The starting design is a nanobody set against a DUF3077 domain-containing protein from Streptomyces. Its CDR loops lie mainly along the target's helices, while its framework rests on a neighboring loop.

Target: MAGSFSPLFDPDRDGLGYIPPLDQAIERARETLAEKGSANLHDGDEMIRAAYGLAHVLASLLDALDADRAR

Starting nanobody: QVQLQESGGGLVQPGGSLRLSCAASGFISRNDIMNWVRQAPGEGREWVSLIRLRSGSTYYADSVKGRFTIARDNVKNTLYLLMDSLKSDDTAVYYCARERWDYDDGAFTFASWGQGTQVTVSS

Residues are numbered sequentially along each chain, not by an antibody scheme. All structures and binding outcomes here are computed, and none comes from an experiment.

## Round 1: Trp101

Binder Trp101, in CDR3, lies against target Arg28. What follows from mutating tryptophan 101 to tyrosine?

Predicted affinity is lower, and the start remains the current lead. The variant has no reliable placement, so it is only a guess that the smaller ring covers too little surface.

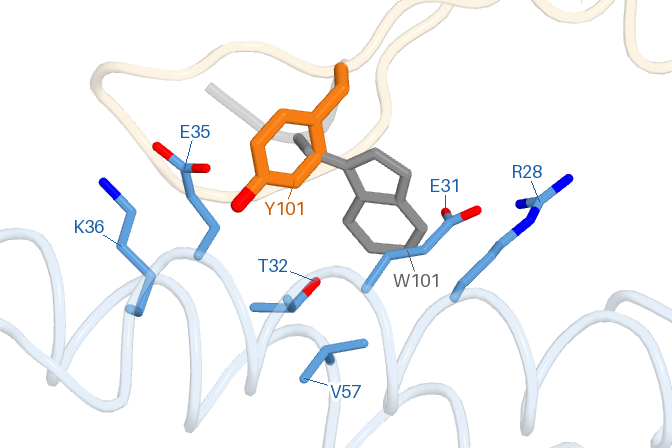
Tryptophan 101 (gray) to tyrosine (orange), with target Arg28, Glu31 and Glu35 (blue). Each close-up shows one of several predicted models, with close polar atoms joined by dashes; some don't hold up in repeat predictions, and the text doesn't count them.

## Round 2: Glu99

What about glutamate 99 to valine, at a CDR3 position touching target Leu16?

Computed binding goes down sharply, with no dependable pose. Valine might seem a natural partner for leucine, but glutamate's charge may matter more with target Arg28 nearby.

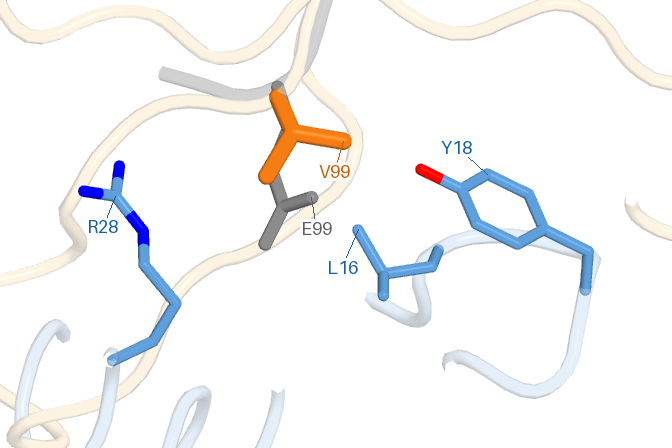
Glutamate 99 to valine, overlaid on the earlier pose, with target Leu16, Tyr18 and Arg28.

## Round 3: Ile33

In CDR1, Ile33 leans on target Arg28. How does isoleucine 33 to tyrosine fare?

The calculation strongly disfavors it and leaves the binder's position uncertain. The ring may fit poorly where a compact, branched side chain sits.

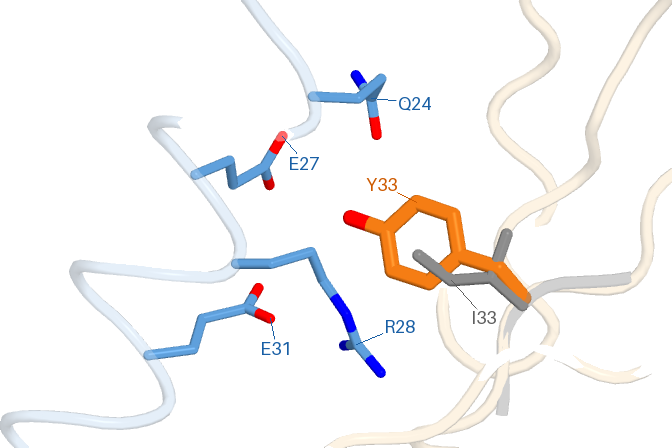
Isoleucine 33 to tyrosine, overlaid on the earlier pose, with target Gln24 and Arg28.

## Round 4: Phe108

Phe108 in CDR3 rests on target Tyr52 and hydrogen-bonds to it through the backbone. Does phenylalanine 108 to isoleucine matter?

Predicted affinity is about the same, so phenylalanine stays. Isoleucine still touches Tyr52 without the hydrogen bond, while binder Trp101 and Tyr103 pick up target His56 and Arg49, respectively. These gains may offset the loss.

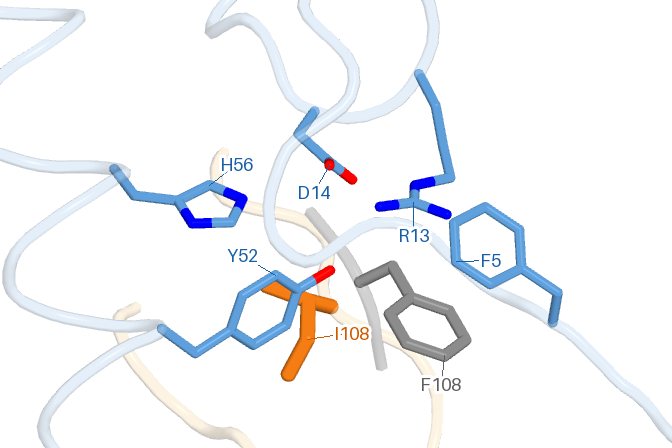
Phenylalanine 108 to isoleucine, with target Tyr52 and His56.

## Round 5: Leu50

What does leucine 50 to proline do where CDR2 meets target Gln24?

The variant is predicted to bind far more weakly, and no clear pose emerges. Proline restricts the backbone and lacks an amide hydrogen, so it may distort this strand.

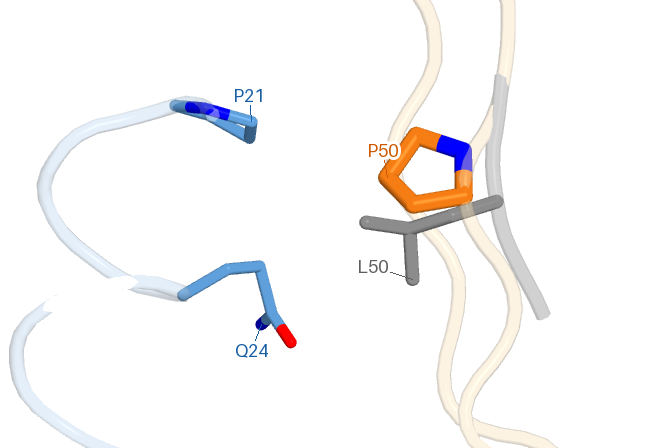
Leucine 50 to proline, overlaid on the earlier pose, with target Pro21 and Gln24.

## Round 6: Tyr59

Tyr59 in CDR2 also touches target Gln24. What happens with tyrosine 59 to aspartate?

Predicted affinity is much lower, and the placement is unreliable. Aspartate gives up the ring's surface and may be repelled by nearby target Glu27.

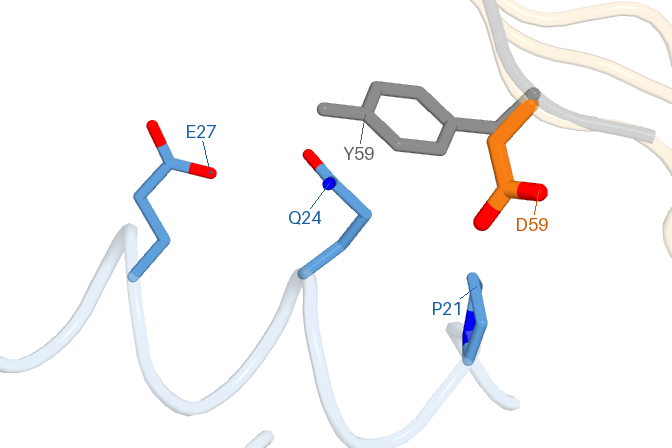
Tyrosine 59 to aspartate, overlaid on the earlier pose, with target Gln24 and Glu27.

## Round 7: Arg52

Arg52 in CDR2 hydrogen-bonds to target Gln24 and forms salt bridges with Glu27 and Glu31, though it sits near the target's positive Arg28. How does arginine 52 to tyrosine compare?

Computed binding goes down. No trustworthy pose is available, but losing the salt bridges probably outweighs any relief from repulsion.

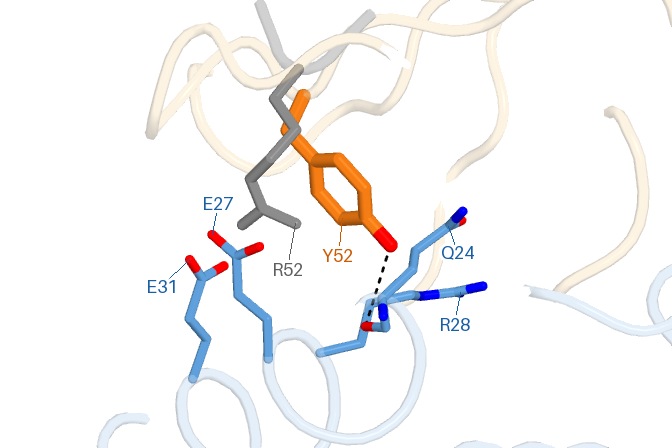
Arginine 52 to tyrosine, with target Gln24, Glu27, Arg28 and Glu31.

## Round 8: Ile33

What comes of isoleucine 33 to glutamine, at the CDR1 contact with target Arg28?

This design is predicted to bind much more weakly, and its pose is unresolved. Together with the tyrosine result, this suggests a preference for a compact, nonpolar side chain.

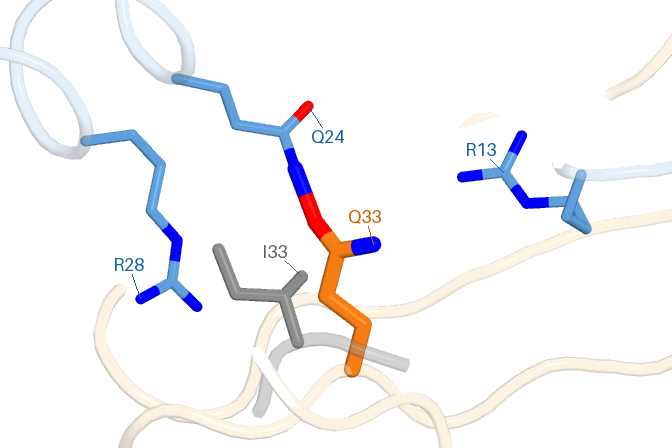
Isoleucine 33 to glutamine, with target Gln24 and Arg28.

## Round 9: Arg52

How does arginine 52 to tryptophan fare, replacing CDR2's partner for target Glu27 and Glu31?

It is heavily disfavored by the calculation, with no convincing placement. Like tyrosine, tryptophan cannot form salt bridges, and its bulk may add to the cost.

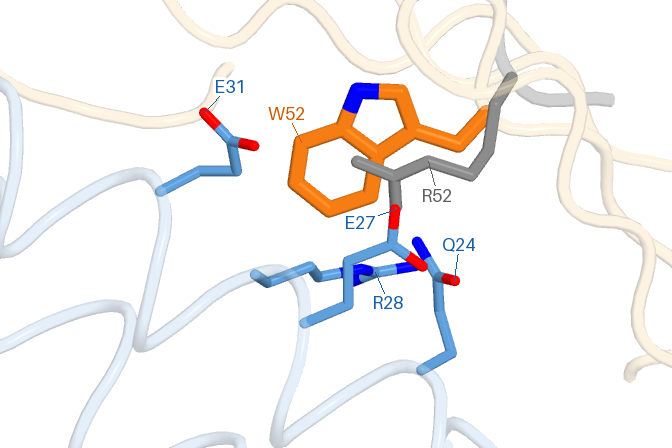
Arginine 52 to tryptophan, with target Glu27 and Glu31.

## Round 10: Tyr103 and Ala107

In CDR3, Tyr103 lies on target Gly53 and hydrogen-bonds to its backbone, while Ala107 grazes target Tyr52. What do tyrosine 103 to serine and alanine 107 to phenylalanine do together?

The pair is predicted to bind more tightly and becomes the current lead. The binder shifts: Phe107 covers target Tyr52, Gly53 and His56, and Ser103 just brushes target Glu35 and Lys36. Binder Trp101 leaves target Arg28, while Arg52 and Tyr59 in CDR2 add contacts along target Asp23, Gln24 and Glu27. Glycine's lack of a side chain plausibly leaves room for the new ring, but neither mutation can be credited alone.

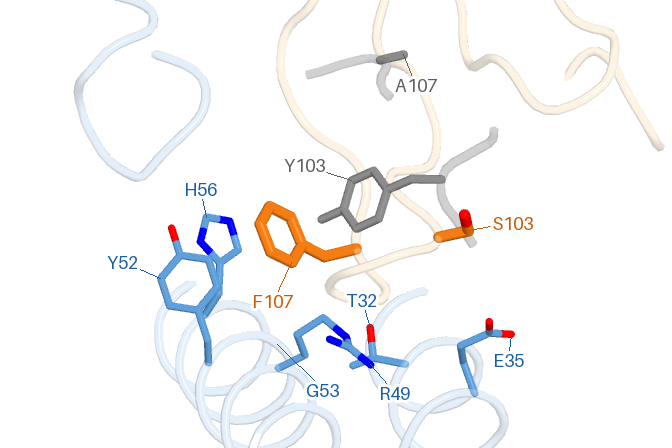
Tyrosine 103 to serine and alanine 107 to phenylalanine, with target Tyr52, Gly53 and His56.

## Round 11: Asp104 and Phe107

Asp104 in CDR3 makes a backbone hydrogen bond to target Lys36, and binder Phe107 covers target Tyr52, Gly53 and His56. What about aspartate 104 to tryptophan with phenylalanine 107 to tyrosine?

Predicted affinity is lower than the current lead's, so neither is kept. Tyr107 covers the same patch, but Trp104 only skims target Lys36 and Arg49, and CDR2's recent contacts disappear. Those losses may explain the decline.

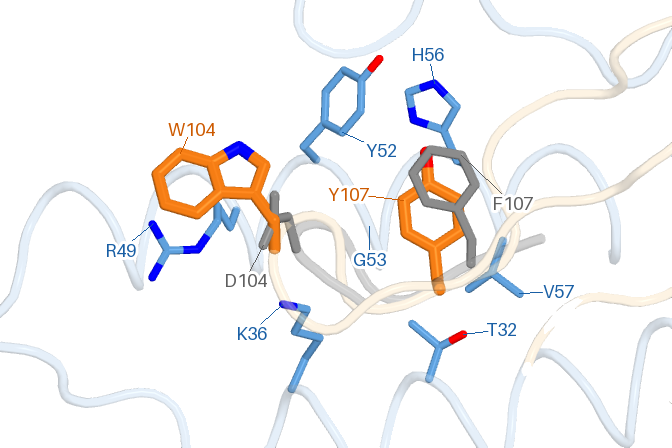
Aspartate 104 to tryptophan and phenylalanine 107 to tyrosine, with target Lys36, Tyr52 and His56.

## Round 12: Trp101

Binder Trp101 now lies against target Glu31 and Glu35. What does tryptophan 101 to methionine change?

Computed binding goes down. The pose moves, Met101 settles on target Arg28, and CDR2 loses contacts, although binder Asp102 gains a salt bridge with target Lys36. The broad, rigid ring may help hold the current lead's orientation.

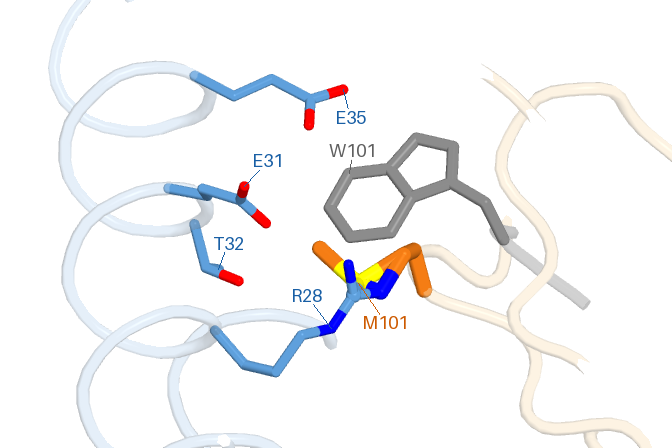
Tryptophan 101 to methionine, with target Arg28, Glu31 and Glu35.

## Round 13: Phe110

In the current lead, Phe110 of CDR3 hardly reaches target Leu16. How does phenylalanine 110 to valine fare?

The calculation favors it, and it is carried forward. Val110 nestles against target Leu16 and Tyr18, and binder Trp101 gains a hydrogen bond to target Glu35. With binder Phe107 on the patch that Phe110 covers in the start, a smaller side chain probably fits better beside the target's loop.

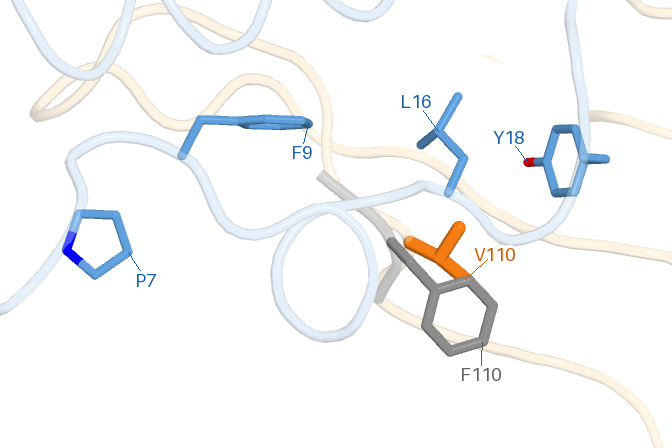
Phenylalanine 110 to valine, with target Leu16 and Tyr18.

## Round 14: Phe107

What does phenylalanine 107 to tyrosine do alone, where CDR3 covers target Tyr52, Gly53 and His56?

Computed binding is essentially unchanged, and phenylalanine stays. Tyr107 touches and hydrogen-bonds to His56 but gives up the other two residues, apparently an even trade. This hints that the position 104 mutation is the costly one in round 11, though the backgrounds differ.

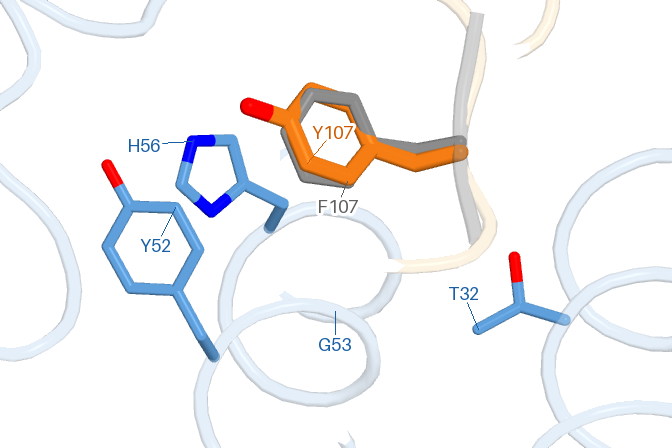
Phenylalanine 107 to tyrosine, with target Tyr52, Gly53 and His56.

## Round 15: Asp105

Asp105 in CDR3 forms a salt bridge with target Arg49 and touches target Tyr52. What follows from aspartate 105 to tryptophan?

Predicted affinity is higher, making this the current lead. Trp105 lies against both target residues. An indole ring pairs well with arginine and tyrosine, and that contact may be worth more than a salt bridge competing with water.

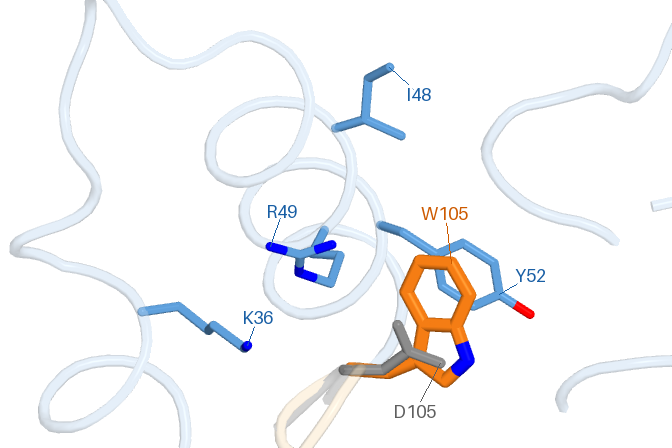
Aspartate 105 to tryptophan, with target Arg49 and Tyr52.

## Round 16: Arg52 and Trp101

Binder Arg52 pairs with target Glu27 and Glu31, while binder Trp101 meets Glu31 and Glu35. What about arginine 52 to glutamine with tryptophan 101 to proline?

Computed binding drops steeply. Gln52 hydrogen-bonds to target Gln24 and Glu27 without salt bridges, Pro101 makes no lasting contact, and binder Tyr59 loses its hydrogen bonds. Either mutation could be responsible, or both.

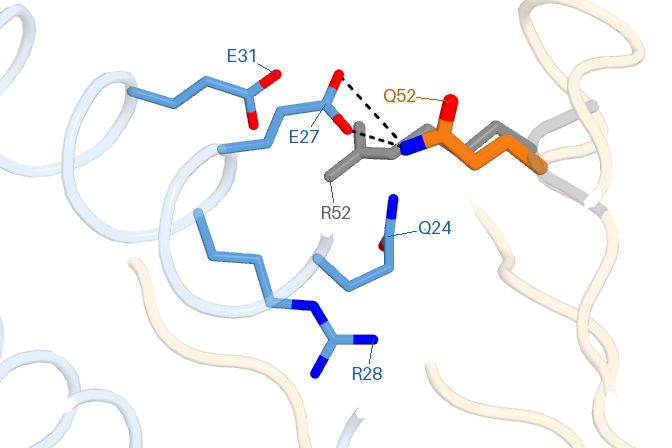
Arginine 52 to glutamine, with target Gln24, Glu27 and Glu31.

## Round 17: Tyr59 and Trp101

Binder Tyr59 touches target Asp23 and hydrogen-bonds to Gln24 and Glu27, while binder Trp101 hydrogen-bonds to target Glu35. How do tyrosine 59 to valine and tryptophan 101 to phenylalanine fare?

The variant is predicted to bind more weakly. Val59 still touches Gln24 and Phe101 still touches Glu35, but neither side chain can hydrogen-bond, which likely contributes.

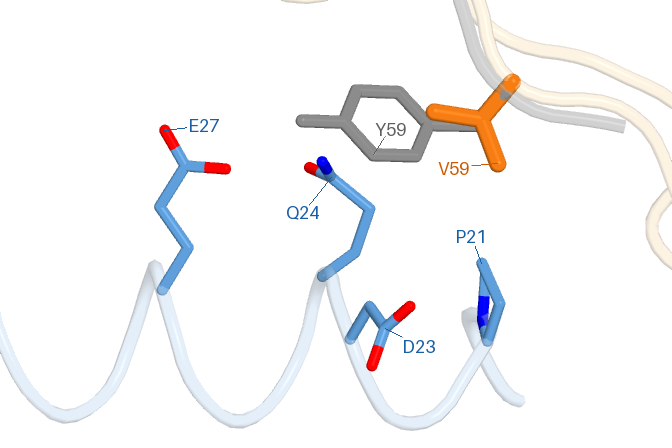
Tyrosine 59 to valine, with target Asp23, Gln24 and Glu27.

## Round 18: Arg52 and Trp105

Binder Arg52 bridges target Glu27 and Glu31, and binder Trp105 rests on target Arg49 and Tyr52. What comes of arginine 52 to methionine with tryptophan 105 to isoleucine?

Predicted affinity is far lower, and the current lead stands. Met52 only grazes target Gln24, Ile105 keeps Tyr52 alone, and binder Tyr59 loses its hydrogen bonds. Lost charge and lost aromatic surface may both matter.

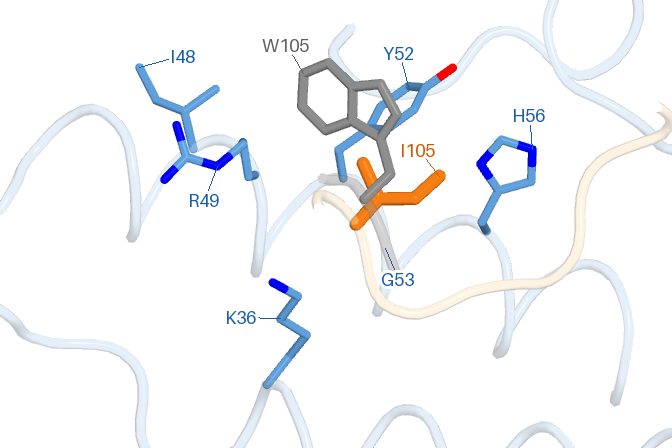
Tryptophan 105 to isoleucine, with target Arg49 and Tyr52.

## Which design ranks highest?

The round 15 design does, with a much higher predicted affinity than the start and a moderately confident modelled interface. It carries tyrosine 103 to serine, aspartate 105 to tryptophan, alanine 107 to phenylalanine and phenylalanine 110 to valine.

Its sequence: QVQLQESGGGLVQPGGSLRLSCAASGFISRNDIMNWVRQAPGEGREWVSLIRLRSGSTYYADSVKGRFTIARDNVKNTLYLLMDSLKSDDTAVYYCARERWDSDWGFFTVASWGQGTQVTVSS

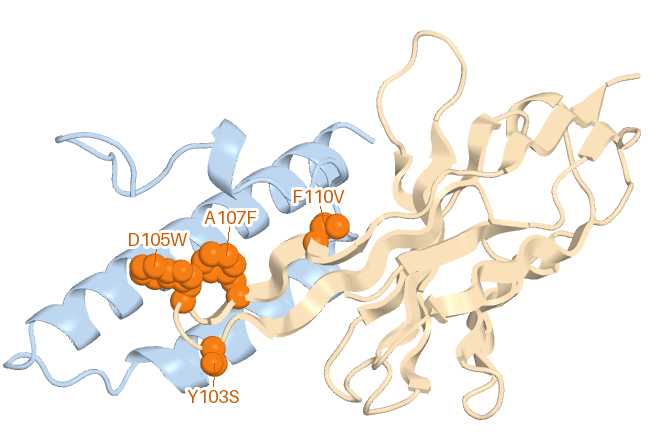
The final complex, with the target pale blue, the binder pale orange and side chains that differ from the start as orange spheres.

## What does this target want from a binder?

Along the target's acidic helix, from Asp23 to Glu35, the predictions favor positive charge and hydrogen-bond donors: binder Arg52 for salt bridges, with Tyr59 and Trp101 adding broad rings. Around target Arg49, Tyr52, Gly53 and His56, they favor aromatic side chains, with tryptophan at binder position 105 and phenylalanine or tyrosine at 107, alongside serine at 103.

At the target's loop, the favored model surrounds Tyr18 with binder Asn35, Val37, Trp47, Trp113 and a compact Val110. Binder Glu99 links loop and helix through a hydrogen bond to target Tyr18 and a salt bridge with target Arg28.

In the binder, the calculations argue against uncharged replacements at 52, smaller residues at 101, valine at 99, aspartate at 59, proline at 50, tyrosine or glutamine at 33 and, less certainly, tryptophan at 104.